Designing a minibinder for tRNA 2-thiouridine synthesizing protein A

A cysteine, set in a loop between a lysine and a proline, is the most distinctive residue of the site considered here. It belongs to the target, tRNA 2-thiouridine synthesizing protein A from Hyphomicrobiales.

Target sequence: MTTTKLDLTGLKCPLPALKTRKALRSVTAGDFLEVHCTDPLSVIDIPALIQETGDKVEITERSDARIVFLIEKINGAIDNSNAALPRTR

The binder is a helical miniprotein of 68 residues.

Starting sequence: SEEDREDWAELHRLLEANPEARALFAPFIEAYERGDEEKAQRAFYRPVREALKNPPGREAFRRVLALL

Predicted starting complex, target first:
């Protein structure tokens, strides 16, 4: 189990969601991304994003100063590139 | 940072392409196109906060996130 930490403190909506999505591309299925936020809207942004990606998210810390999300990557980097259509044209 | 600037540019492109998002975030789009980054960021954040107080706004915001 590997947990990657992503520090998004100080950033405001929608940057936490955009950057979390980009970071998840590099996270292997079964591993975790721990996202640190200070924007109160992140409690809506991040869970909504993860619902769209199909991964799991939970809030592990929530205070006036910081909100921490733990994201488990479910949909792996192993995509269906063979199922993705070859570029014949 | 430069990555932040690229993220804002991608957001602008996605919002402008979607009619409902374009209408909801028009102040952001106008400020962004003028190059006023600080005003654009404030104009984005404020409507999101207000939109999340009601069901139509939450749905519009979900559509923005789906574009990501």
């Amino acid at each position: 189990m590997t947990t990657t930490k992503l520090d998004l403190t100080g950033l405001k909506c929608p940057l936490p969601a955009l950057k979390t999505r980009k970071a998840l591309r590099s996270v292997t299925a079964g591993d975790f991304l721990e996202v640190h936020c200070t924007d109160p809207l992140s409690v809506i942004d991040i869970p909504a994003l993860i619902q769209e990606t199909g991964d799991k998210v939970e809030i592990t810390e929530r205070s006036d100063a910081r909100i921490v999300f733990l994201i488990e990557k479910i949909n792996g980097a192993i995509d269906n590139s063979n199922a993705a259509l070859p570029r014949t044209r | 940072s430069e990555e932040d600037r690229e993220d804002w540019a991608e957001l602008h492109r996605l919002l402008e392409a979607n009619p409902e998002a374009r209408a909801l975030f028009a102040p952001f789009i106008e400020a962004y196109e003028r190059g006023d980054e600080e005003k654009a960021q404030r104009a984005f954040y404020r409507p999101v906060r207000e939109a999340l107080k009601n069901p139509p706004g939450r749905e519009a915001f979900r559509r923005v996130l789906a574009l990501l």

Nothing here has been measured at the bench; all structures and effects on binding are a model's predictions. Each candidate is made from the best design so far, called the template, and is compared with it. The first template is the starting design, which has no reliable placement on the target.

The first candidate combines E to Y at position 3 in the binder's first helix, Y to F at position 45 in its third, and L to Y at position 68 at its C terminus. The result is a predicted loss. Neither design docks convincingly, so no contacts explain the difference and no single replacement can be blamed.

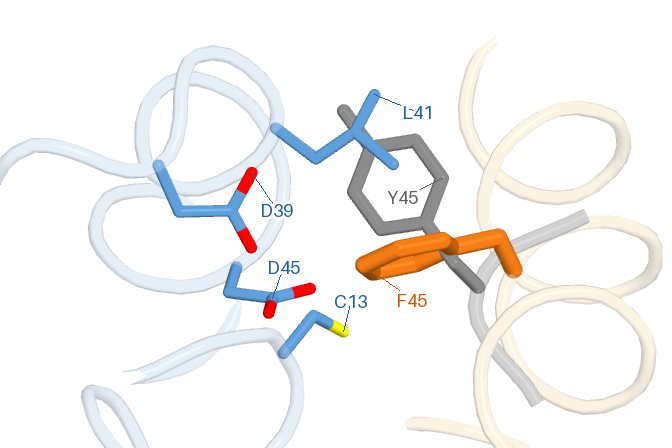
Y to F at binder position 45, with the old binder laid onto the new pose, the old side chain in gray, the new one in orange, and target C13, D39, L41 and D45 in blue. Here and below, any dashes link polar atoms that lie close in one sampled model; the text follows the consensus of the predictions, so the two can differ.

A to G at position 17, in the first helix, leaves predicted binding about where it was. Glycine generally makes a helix less stable, but no cost is evident in a binder whose placement is uncertain either way. The template keeps its alanine.

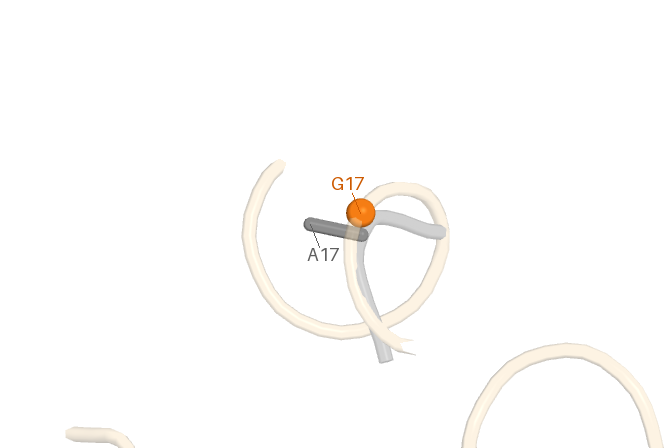
A to G at binder position 17, with the old binder laid onto the new pose and no target residue near enough to draw.

The next candidate carries E to K at position 16 in the first helix, with K to A at position 39 and V to T at position 48 in the third. Together they are expected to make little difference. The binder becomes more positive at one site and less so at another, but still lacks a dependable pose, and the set is not kept.

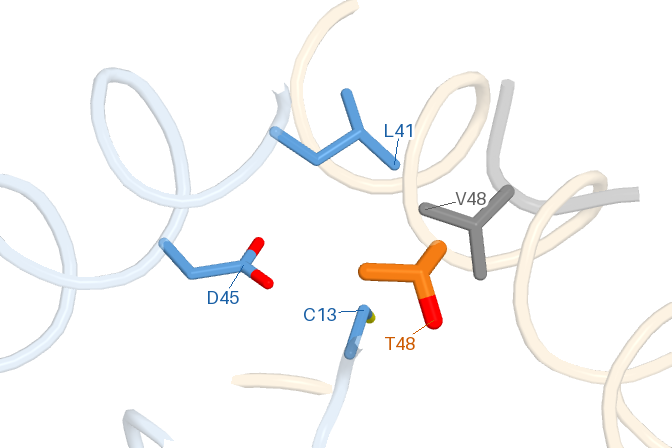
V to T at binder position 48, beside target C13, L41 and D45.

D to W at position 7, Y to K at position 45 and R to D at position 62 are together expected to hurt. They alter the charge of the first, third and fourth helices, respectively. Without a trustworthy interface before or after, the cause remains open.

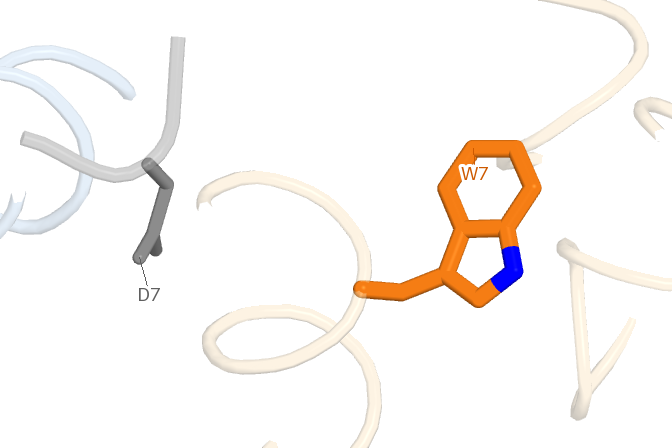
D to W at binder position 7, with the old binder laid onto the new pose and no target residue within drawing range.

With L to W at position 68, the prediction is essentially unchanged. The terminal leucine has no dependable contacts, whereas the tryptophan rests against target L18 and R21. A broad ring can cover a leucine and the aliphatic stem of an arginine, but this contact brings no clear advantage, and the starting design remains the template.

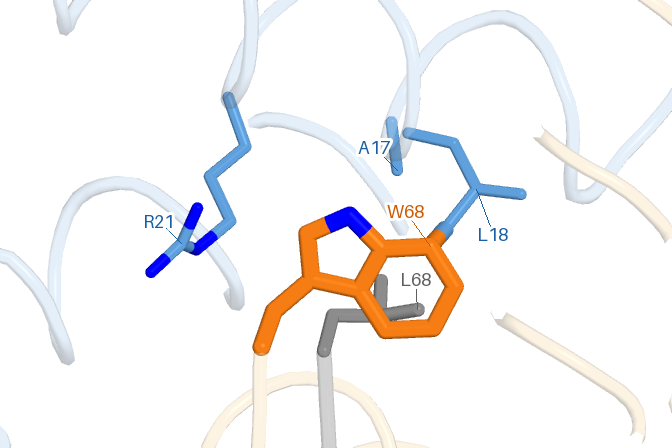
L to W at binder position 68, with target A17, L18 and R21.

L to I at position 65, in the fourth helix, is predicted to be about neutral. The side chain keeps its size and hydrophobicity while its branch moves nearer the backbone. The binder's placement stays unresolved, and leucine is retained.

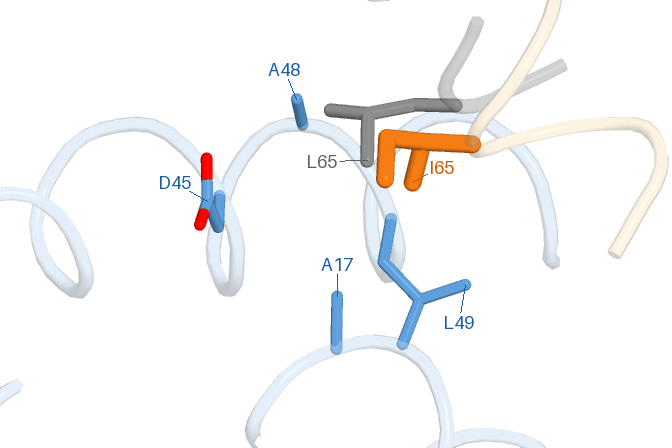
L to I at binder position 65, near target A17, D45, A48 and L49.

L to V at position 11, in the first helix, gives a predicted gain. The binder now takes a definite pose, with V11 against target P14, the proline next to the loop cysteine. Valine is one carbon smaller than leucine and may let the helix settle closer to the proline ring. This candidate becomes the template.

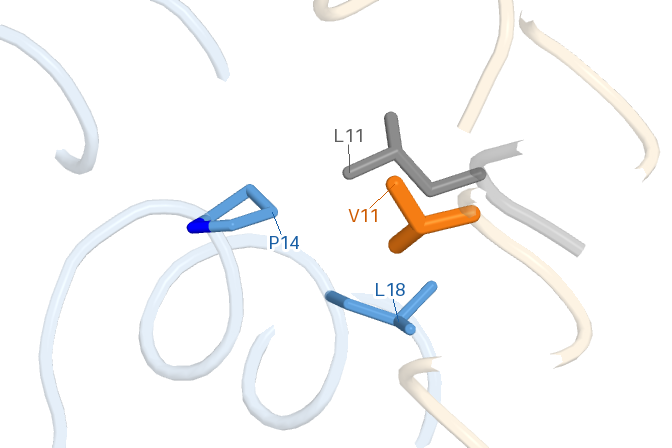
L to V at binder position 11, with target P14 and L18.

D to E at position 7 is expected to hurt. In the template, binder D7 lies against target L15 and L18 and forms salt bridges with target K19 and K22. With glutamate, the pose is no longer reliable. The charge is the same, so the likely difficulty is reach: an extra methylene may carry the carboxylate past its best position between the lysines.

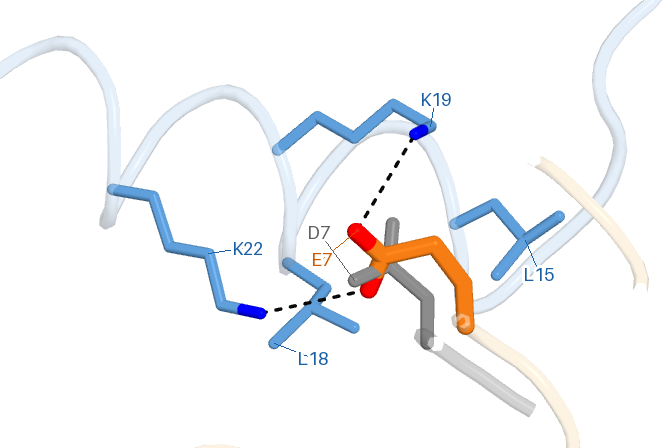
D to E at binder position 7, among target L15, L18, K19 and K22.

L to S at position 65 brings a predicted loss. Binder L65 rests on target D45 and makes a backbone hydrogen bond to target R21, while the serine variant cannot be placed with confidence. Serine offers the same backbone groups, which suggests that the bulk of leucine helps to seat this end of the fourth helix.

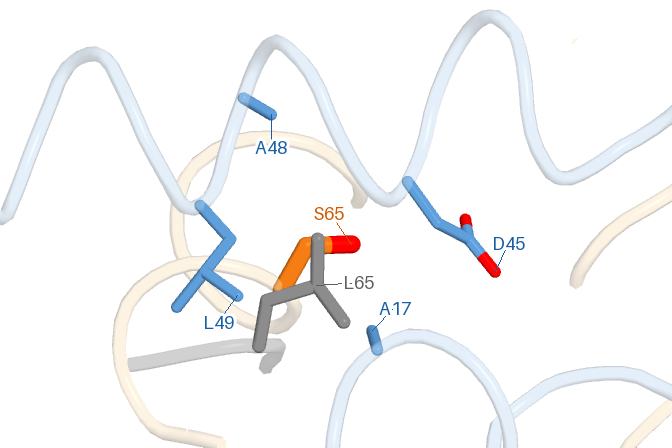
L to S at binder position 65, near target A17, D45, A48 and L49.

Another candidate joins L to W at position 52, F to R at position 61 and L to Q at position 65. The predicted loss is large. In the template, L52 in the third helix meets target I44, F61 in the fourth lies across target C13, I44 and D45, and L65 adjoins target D45 and R21. The candidate has no settled pose. Enlarging one member of this hydrophobic group while making the others charged or polar plausibly spoils its fit, though the separate effects are unknown.

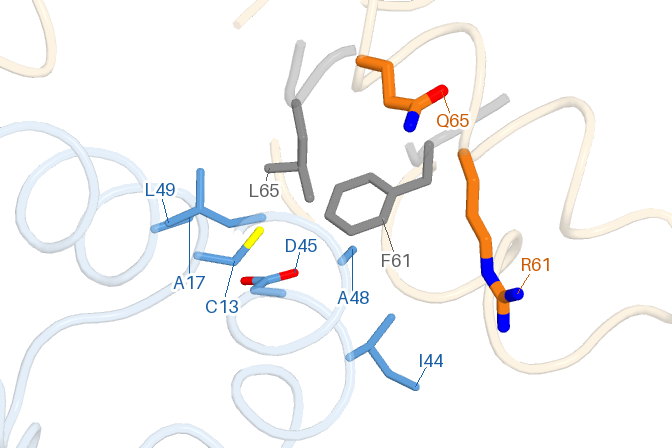
L to Q at binder position 65 and F to R at position 61, laid onto the earlier pose, with target C13, I44, D45 and L49.

D to Y at position 7, F to W at position 44 and Y to L at position 45 amount to a predicted loss. The template's third helix presents aromatic rings to the cysteine loop: F44 covers target C13 and P14, and Y45 contacts target K12, C13, D39 and L41, with a hydrogen bond to D39. After the replacements, docking is uncertain. Leucine cannot supply that hydrogen bond, tyrosine cannot form the salt bridges of binder D7, and tryptophan may crowd the loop. Any of these could contribute.

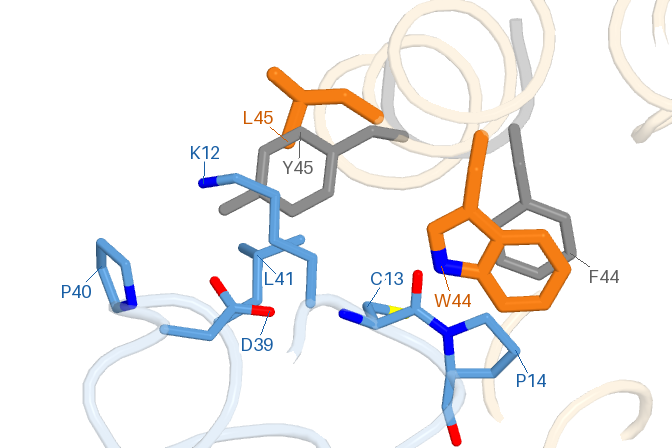
Y to L at binder position 45 and F to W at position 44, laid onto the earlier pose, with target K12, C13, P14, D39 and L41.

D to N at position 4, V to T at position 48 and P to G at position 56 produce a large predicted gain. In the first helix, binder N4 keeps the aspartate's contact with target L15 but exchanges its salt bridge to target K19 for a hydrogen bond. Binder V48 sits against target C13 and L41, whereas T48 only grazes the cysteine. Position 56, in the fourth helix, has no persistent target contact with either residue.

These contacts do not account for so large a gain. Glycine might relieve a backbone constraint imposed by proline, but the replacements arrive together and none can take the credit. All three pass into the new template, alongside V11.

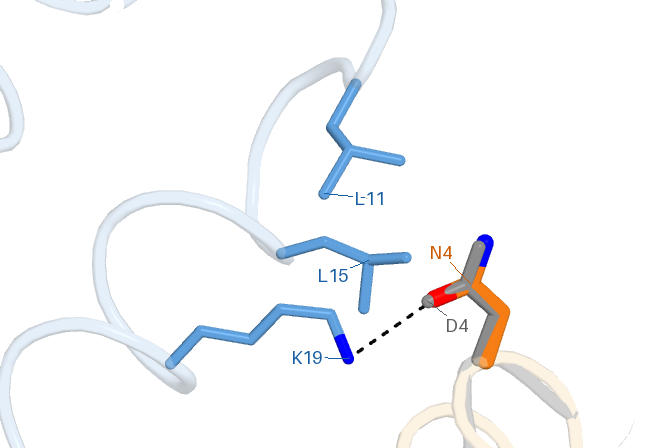
D to N at binder position 4, with target L11, L15 and K19.

L to S at position 68 is expected to hurt badly. The terminal leucine brushes target P14, L18, R21 and R89, and serine retains only a faint contact with R21. The effect is larger than such light contacts would suggest. A sizeable nonpolar side chain may shelter this edge of the interface, which would also fit the tolerance of tryptophan in the starting design.

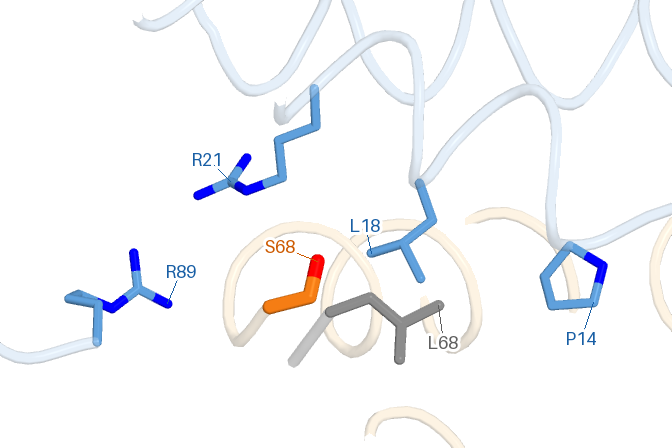
L to S at binder position 68, with target P14, L18, R21 and R89.

V to L at position 11 restores the starting residue, at a predicted loss. Valine sits firmly on target P14, while leucine only skims target P14 and L18. Contacts also shift elsewhere. Binder Q41 gains a hydrogen bond to the backbone of target C13, and the backbone hydrogen bond to target R21 passes from binder L65 to L68, which now leans on that arginine. The longer side chain appears to change how the whole binder sits, and the new contacts do not compensate. V11 stays.

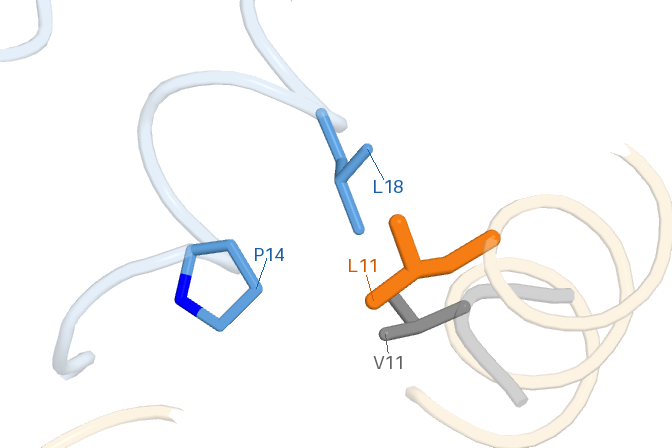
V to L at binder position 11, with target P14 and L18.

E to K at position 16, this time alone, is expected to help. Neither residue has a lasting contact with the target, and binder L65 loses its contact with target L49, so the interface offers no direct explanation. Longer-range electrostatics or an effect within the binder is possible. The same replacement was part of a neutral combination earlier, with different companions and a poorly placed template. K16 is now carried forward.

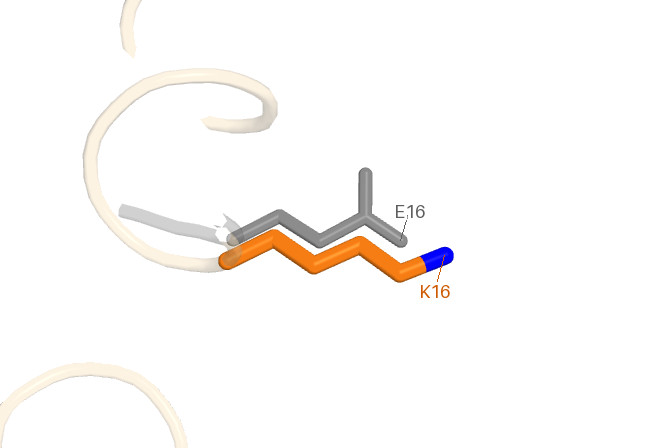
E to K at binder position 16, with no target residue close enough to show.

Y to F at position 45, on its own, causes a large predicted loss. Binder Y45 lies among target K12, C13, D39 and L41 and forms a hydrogen bond with D39. Phenylalanine keeps the ring and lacks only the hydroxyl, yet the binder loses its defined pose. The hydrogen bond to the aspartate therefore seems to anchor the ring between the target's loops.

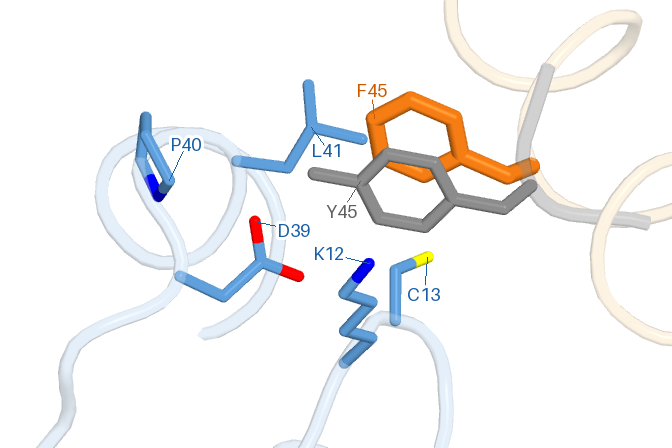
Y to F at binder position 45, among target K12, C13, D39, P40 and L41.

A candidate with E to L at position 3, D to N at position 7 and R to F at position 62 is expected to hurt binding severely. In the template, E3 makes only glancing contact with target K19, as R62 does with target Q51, while D7 rests on target L18 and pairs with target K19 and K22. No reliable pose survives the replacements. Removing negative charge beside the lysines is a plausible cause, although this candidate does not isolate position 7.

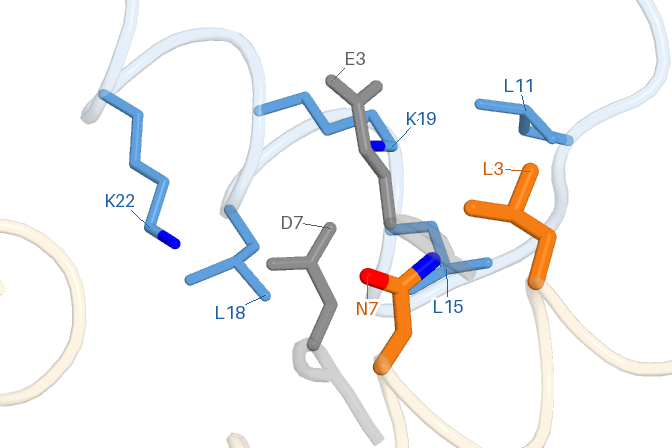
D to N at binder position 7 and E to L at position 3, with target L11, L15, L18, K19 and K22.

The best design overall carries D to N at position 4, L to V at position 11, E to K at position 16, V to T at position 48 and P to G at position 56. It shows a large predicted gain over the start, and its interface is modelled with confidence.

Final sequence: SEENREDWAEVHRLLKANPEARALFAPFIEAYERGDEEKAQRAFYRPTREALKNPGGREAFRRVLALL

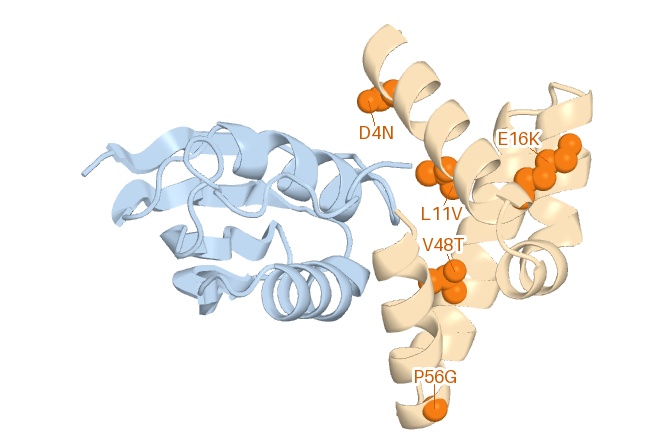
The whole final complex, with the target in pale blue, the binder in pale orange and the side chains that differ from the start as orange spheres.

Against this target, the predictions favor a binder that surrounds target C13 and P14 with aromatic and aliphatic side chains. Binder W8, F44, Y45 and F61 supply the rings. The clearest preference among them is for tyrosine at position 45, with a hydroxyl for target D39. At binder position 11, compact valine is preferred to leucine.

Along the target helix bearing K19 and K22, the favored design offers acidic and polar partners. Binder D7 forms salt bridges with these lysines, E10 pairs with target K22, and N4 makes a hydrogen bond to target K19. Elsewhere, binder R49, L52 and R58 cover the hydrophobic patch of target L41 and I44, while binder F61 and L65 rest on target D45. Backbone hydrogen bonds link binder L65 to target R21, and binder A66 and L67 to target R89, with the terminal L68 against target P14. Several of these positions are supported only by their modelled contacts. Binder K16 is favored without a direct contact, and N4, T48 and G56 are favored as a set.

The predictions argue against removing the hydroxyl at binder position 45, lengthening the side chain at position 7 or 11, and putting a small polar residue such as serine at position 65 or 68. Less directly, they discourage neutralizing binder D7 or disturbing the hydrophobic group of L52, F61 and L65. At this site, even a single added methylene or missing hydroxyl can be enough for a predicted loss.